Researcher: The target is a lipocalin-like domain-containing protein from Algoriphagus.

Target sequence: MKQNLLFLGIIVLSFYGCSQENEIGPINELVGSYEFNMKNVGNNYELDFVDRLQFNPDGVVYGEGVASLSGTNQVLGYRYYFNGSYKIEDGIVSITEAETFQTQDEASFFDAKDDLVYKDGRQVWDQFAIEDNYQKLHGICPPNANCLNIIFNKIY

Starting minibinder: PIKVAKSDLEKVIELIKENGYNVLPVADDDGNVKAILAYSKDQSPGSRPSPKSMPIVVPDDEAEQ

Predicted starting complex, target first:
Amino acid sequence: MKQNLLFLGIIVLSFYGCSQENEIGPINELVGSYEFNMKNVGNNYELDFVDRLQFNPDGVVYGEGVASLSGTNQVLGYRYYFNGSYKIEDGIVSITEAETFQTQDEASFFDAKDDLVYKDGRQVWDQFAIEDNYQKLHGICPPNANCLNIIFNKIY
Amino acid sequence: PIKVAKSDLEKVIELIKENGYNVLPVADDDGNVKAILAYSKDQSPGSRPSPKSMPIVVPDDEAEQ
């Protein structure tokens, strides 16, 4: 038997930048509260609508809308609230509503929170592009839709 | 978005309501109307904002006329 000393396996692996396998999970960055405002709305433009999304670590999202008197912080009532589930894929948040409570009279803008009624829903609500390092959620407009520009800002 | 002259906006709102839709009028900070959002019969005008809502806008140039 002949021994060779030729197995000088020099693997000079130059690093092609860093392969970072320990990237932070997107859920931890999303957790918190986001807010969207529409000012000067309603029949006499006397209302401000404030919408909030609260993302929890367990994959549950809570959403609510209130109506306030324009130019004040005086909450007049609730437009809706819901609990749903969310997923994050490729920088997109998708929300599936599980339960929605809305005004009983569909002509009304708001009511007392306890007077909101259950509405059965089984649809994916919305998709948001995550922007500005999780500080903004920008509503995604489907290709053939005519969309309102919706931007939620993180408040904490 | 569907564009409508400011002088036609009240008529457009009235027509949409007559067809059983709900509307949410929107103004700018100066009180000039800039849009309405039209909702289906089964949706309150206080419903959660959605990319699928149909905005009808007053173009900025016409809002000043």

Modeller: All structures and outcomes here come from computation, with nothing measured by experiment.

Researcher: Would A27G make the binder a stronger or a weaker candidate?

Modeller: Stronger, by prediction, so it becomes the baseline. Binder A27, in the second strand, hydrogen-bonds backbone to backbone with target N40 and rests against target Y45. Glycine keeps that bond but has no side chain to reach Y45, and binder D28 loses its own bond to N40. These losses don't explain the gain.

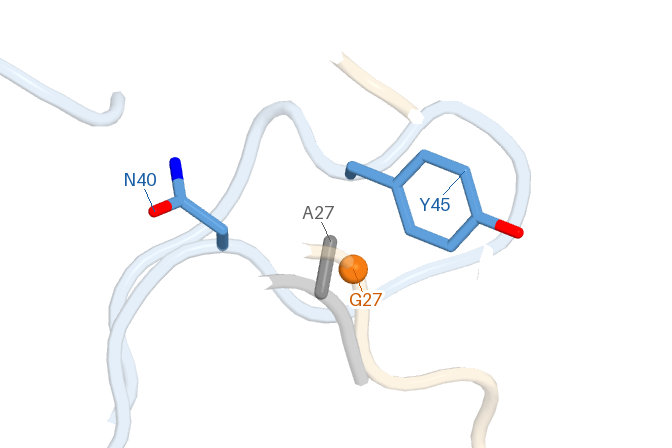
A27G near target N40 and Y45, with the old side chain in gray, the new in orange and target residues in blue. Throughout, dashed lines are the polar contacts of just the one model drawn; the discussion ignores those that don't recur across predictions.

Researcher: What is the expected effect of P1Y, G27S and G46M together?

Modeller: They are expected to diminish binding greatly, and no reliable pose emerges. In the baseline, binder P1 only grazes target N146, while G27 and the loop residue G46 bond through their backbones to target N40 and R79. Either glycine site may lack room for a larger residue, but no single substitution can be blamed.

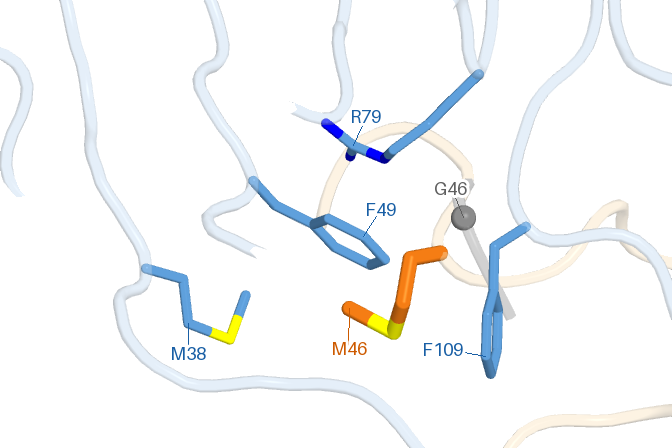
G46M with target M38, F49, R79 and F109.

Researcher: Where does M54Q stand relative to the baseline?

Modeller: Level with it in the prediction, so it isn't kept. Methionine and glutamine alike, in the binder's fourth strand, only brush target N146, which probably leaves the change in polarity little to act on.

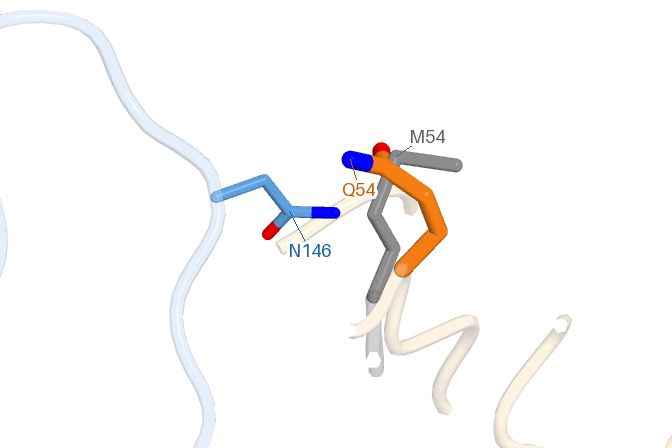
M54Q beside target N146.

Researcher: Does R48D push affinity up or down?

Modeller: Neither direction, as modelled, and the baseline stays. R48, in a binder loop, lies against target Y80 and F82 and forms salt bridges with target E97 and D126. Aspartate keeps only Y80 of these but pairs with target R122. Charges of both signs are within reach, so the new salt bridge may compensate.

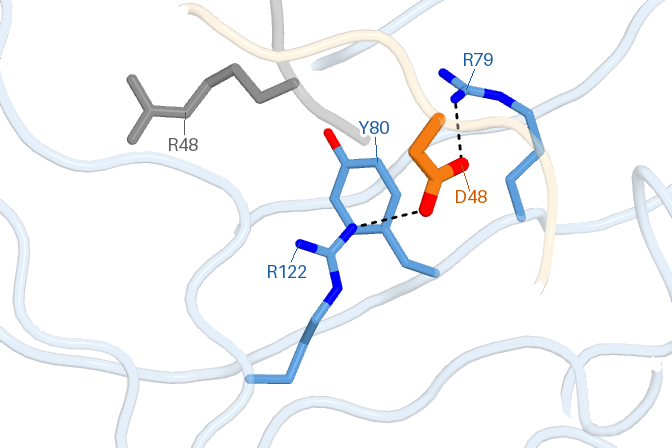
R48D with target R79, Y80 and R122, the old binder laid onto the new pose.

Researcher: How does P45K compare with the baseline?

Modeller: It matches it closely in predicted affinity and isn't adopted. Binder P45, in the same loop, sits against target A107 and F109, whereas lysine merely skims target Q102 and R122. Binder G46 lets go of target R79, and R48 of target F82 and D126. A new backbone bond between binder S53 and target L148 may offset that.

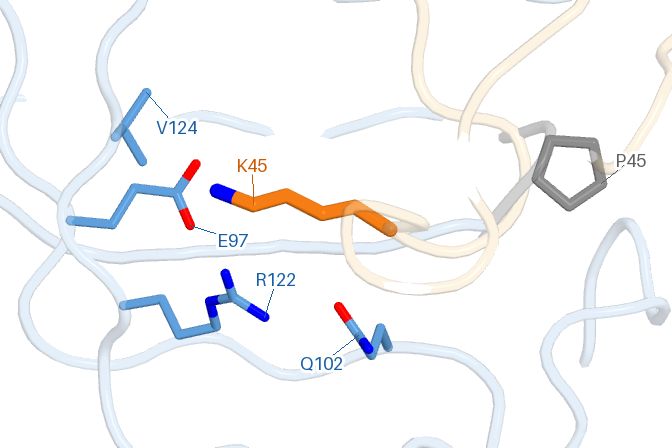
P45K with target E97, Q102, R122 and V124, the old binder laid onto the new pose.

Researcher: Does L37M give better affinity?

Modeller: No, computed affinity is about equal, so leucine stays. Both hydrophobic side chains reach from the binder's third strand to target L148, although with methionine binder P45 slips off target A107.

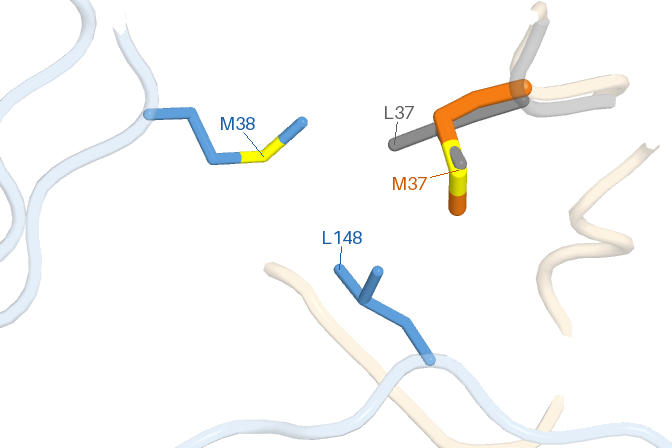
L37M with target M38 and L148.

Researcher: Would L37A be a stronger or a weaker candidate?

Modeller: Neither; it is predicted to be equivalent, and the baseline holds. The short alanine has no lasting target contact, but binder M54 takes over at target L148, and binder I56 meets target N146 and C147. Position 37 seems dispensable when other residues cover that patch.

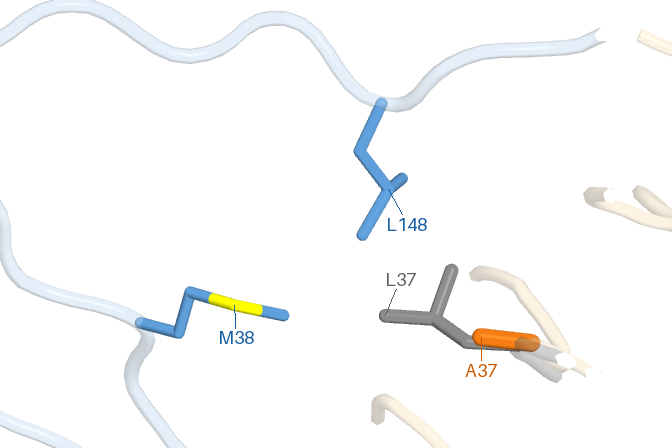
L37A with target M38 and L148.

Researcher: What should we expect from L24Y, P25Y and S53P in one step?

Modeller: Essentially no effect on predicted binding, so none is carried forward. In the binder's second strand, L24 nestles against target V41, F49 and F109, and tyrosine there loses F49. Binder Y25 retains proline's backbone bond to target G42 and its contact with target Y45. Binder S53 hardly reaches the target, while proline there meets target P142, A145 and C147. Gains and losses may cancel.

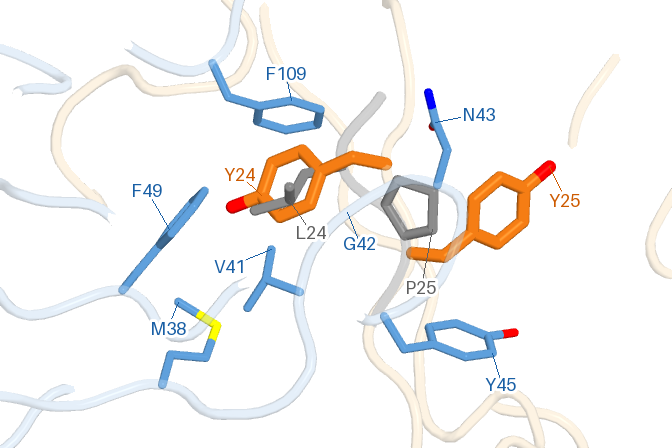
P25Y and L24Y with target M38, V41, G42, N43, Y45, F49 and F109.

Researcher: Where does the combination of G27A, M54Q and P55F stand?

Modeller: Level with the baseline as modelled, and it isn't kept. Binder A27 regains target Y45, and Q54 only brushes the target. Binder P55, in the fourth strand, has a backbone bond to target N146 and lies against N146, C147 and L148. Phenylalanine gives up nearly all of this, while binder I56 moves onto C147 and L148. The individual effects can't be separated.

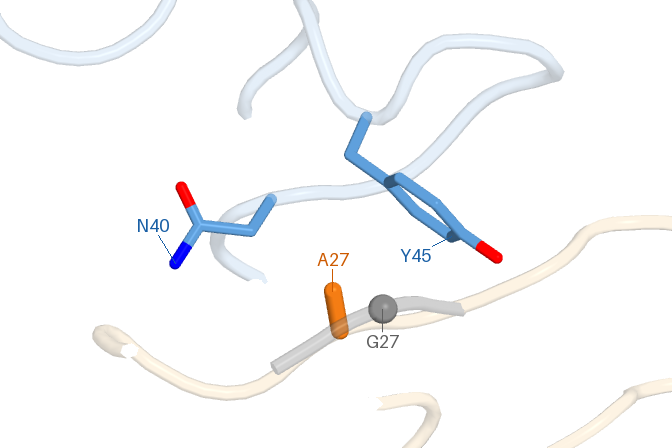
G27A with target N40 and Y45.

Researcher: Does P25N move affinity up or down?

Modeller: Down, in the prediction, so proline stays. Asparagine preserves the backbone bond to target G42 and the contact with target Y45, but no longer presses against G42. Further off, binder P45 loses target A107, and R48 its salt bridge to target D126. A ring may suit this spot better than a small polar side chain, though tyrosine appears only in combination.

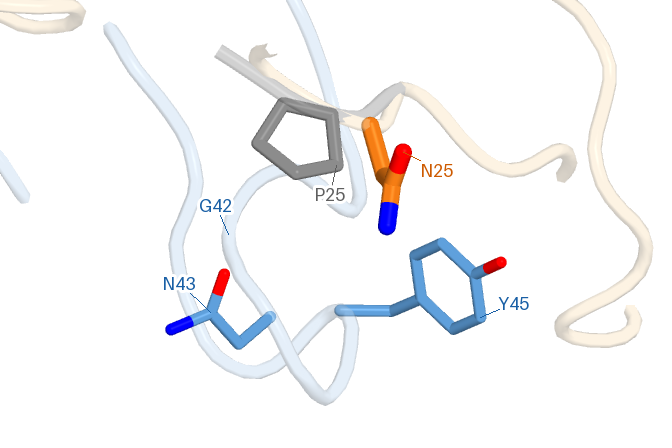
P25N with target G42, N43 and Y45.

Researcher: How does P55Y compare?

Modeller: It is predicted to outperform the baseline by far, and replaces it. Of proline's partners, target N146, C147 and L148, tyrosine keeps only L148. Elsewhere, binder P25 gains target N43, and the backbones of binder G27 and D28 gain bonds to target N40. The benefit may come from better seating of the second strand. The earlier phenylalanine comes with other substitutions, so the hydroxyl's role is unclear.

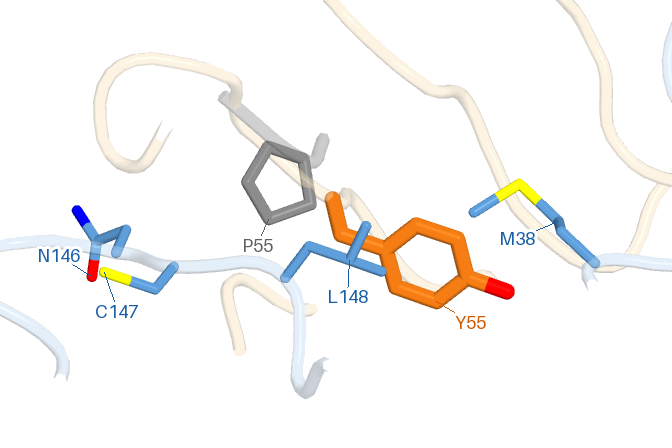
P55Y with target M38, N146, C147 and L148.

Researcher: Do P51N, K52F and M54Q together give better affinity?

Modeller: Yes, far better computed affinity, and all three enter the baseline. Binder P51 lies against target V124, W125 and P142, contacts that asparagine gives up. Next along the loop, binder K52 touches target Q123, whereas phenylalanine leans on target L148 and bonds with it backbone to backbone. Binder Q54, unlike the loosely engaged methionine, also meets L148, displacing binder Y55 as its partner, and hydrogen-bonds with target N146 and N149. This stretch appears to fit the target loop more closely. M54Q alone is neutral on an earlier baseline, so credit goes to the set.

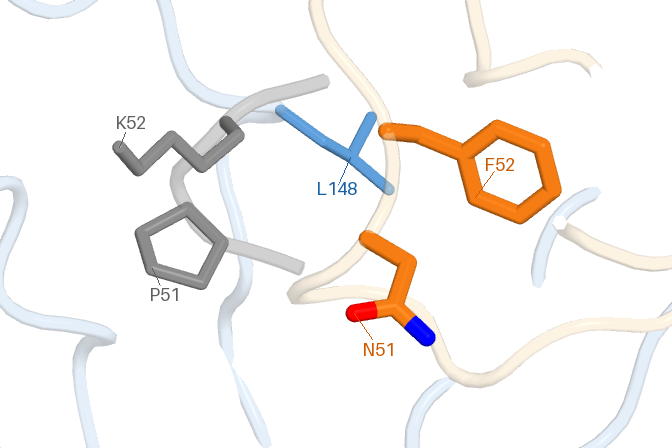
P51N and K52F with target L148, the old binder laid onto the new pose.

Researcher: Would Q54I be stronger or weaker?

Modeller: Neither; it is modelled as equivalent, so glutamine stays. Isoleucine keeps the backbone bond to target N146 and the contact with target L148, but has no amide to bond with target N149. Binder F52 also parts from L148. Those lost contacts seem not to be essential.

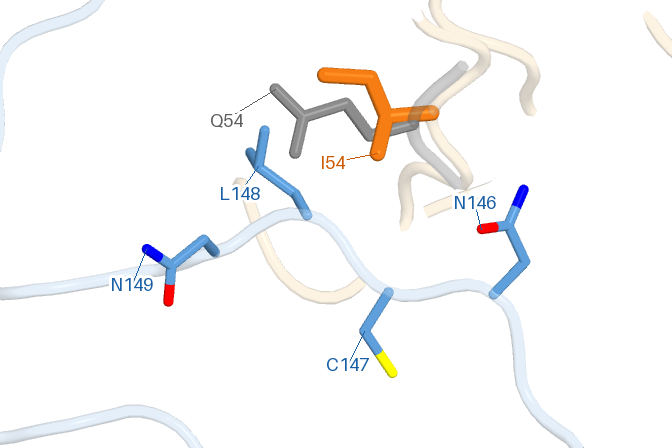
Q54I with target N146, C147, L148 and N149.

Researcher: What is the expected effect of F52M?

Modeller: Little or none is expected, and the baseline is unchanged. Methionine keeps both the backbone bond and the packing with target L148, though binder P25 loses target Y45. An aromatic ring appears unnecessary for covering this leucine.

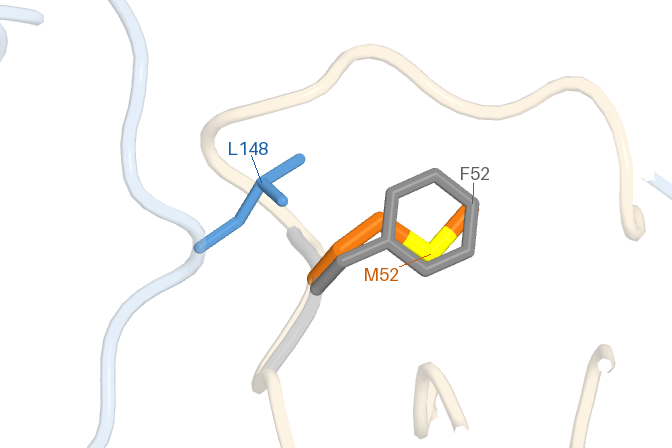
F52M beside target L148.

Researcher: Where does P45F stand?

Modeller: Behind the baseline in the prediction, so it is dropped. Binder P45 fits against target A107, S108 and F109. Phenylalanine finds no stable partner, and binder G46 loses its bond to target R79. Proline probably shapes this loop. Lysine costs the same bond on an earlier baseline, but gains one elsewhere, which phenylalanine doesn't.

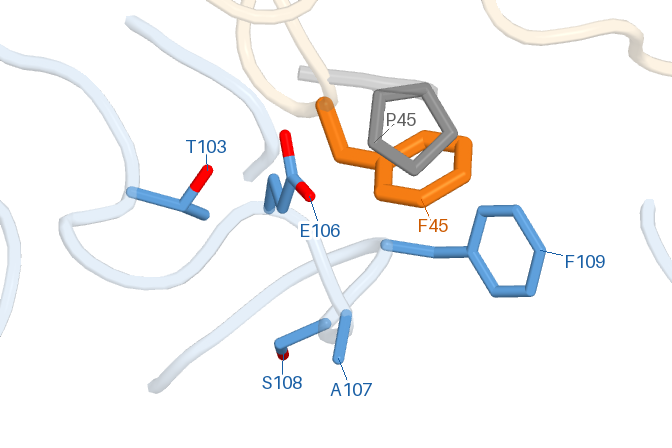
P45F with target T103, E106, A107, S108 and F109.

Researcher: Does R48Q push affinity up or down?

Modeller: Sharply down, as computed, so arginine stays. Binder R48 lies along target Y80, F82 and V124 and pairs with target E97 and D126. Neutral glutamine can form no salt bridge and touches target W125 instead. The pose shifts, and binder P25, G27 and V33 lose contacts with target N43, N40 and Y45, respectively. Given the earlier aspartate result, this position may need a charge pairing of either sign, though the baselines differ.

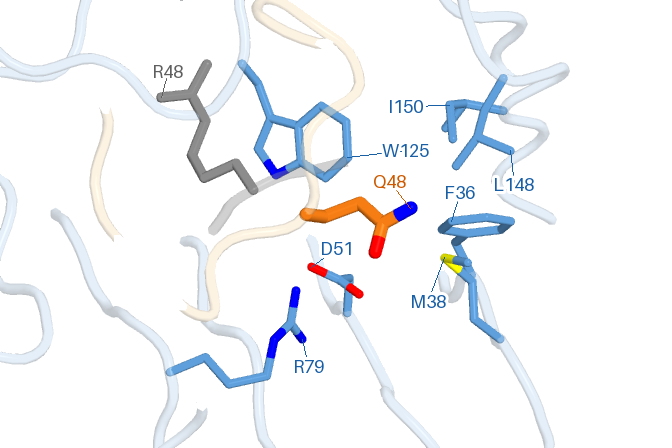
R48Q with target F36, M38, D51, R79, W125, L148 and I150.

Researcher: Which design is best overall?

Modeller: The one carrying A27G, P51N, K52F, M54Q and P55Y. It is predicted to bind far better than the start, with a confidently modelled interface.

Final sequence: PIKVAKSDLEKVIELIKENGYNVLPVGDDDGNVKAILAYSKDQSPGSRPSNFSQYIVVPDDEAEQ

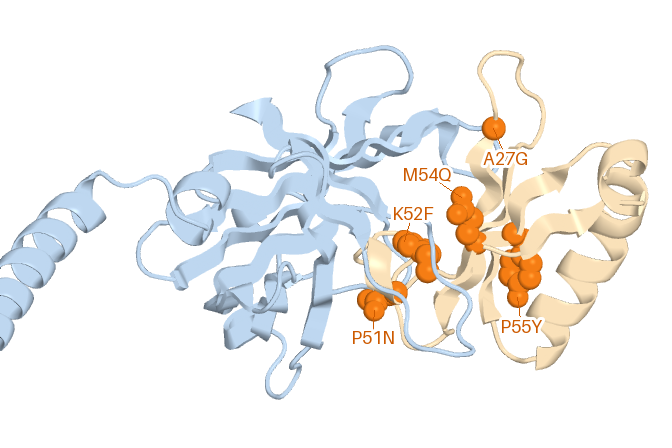
The final complex, with the target in pale blue, the binder in pale orange and side chains that differ from the start as orange spheres.

Researcher: What does this target want from a binder?

Modeller: The predictions favor three areas of contact. The binder's second strand pairs its backbone with target N40 and G42, with glycine at 27, proline at 25 and a hydrophobic residue at 24 facing target V41, F49 and F109.

In the binder's loop, they favor proline at 45 against target A107 to F109, and backbone bonds from 46 and 47 to target R79. Position 48 appears to want a charge, with arginine reaching target E97 and D126, while binder P49 sits against target F36, Y80 and I150.

Along target N146 to N149, they favor backbone bonding and hydrophobic cover for L148. Phenylalanine or methionine serves at binder position 52, glutamine or isoleucine at 54, and tyrosine is preferred to proline at 55. Position 37 looks tolerant.

They argue against asparagine at binder position 25, phenylalanine at 45, glutamine at 48, and the combination of P1Y, G27S and G46M.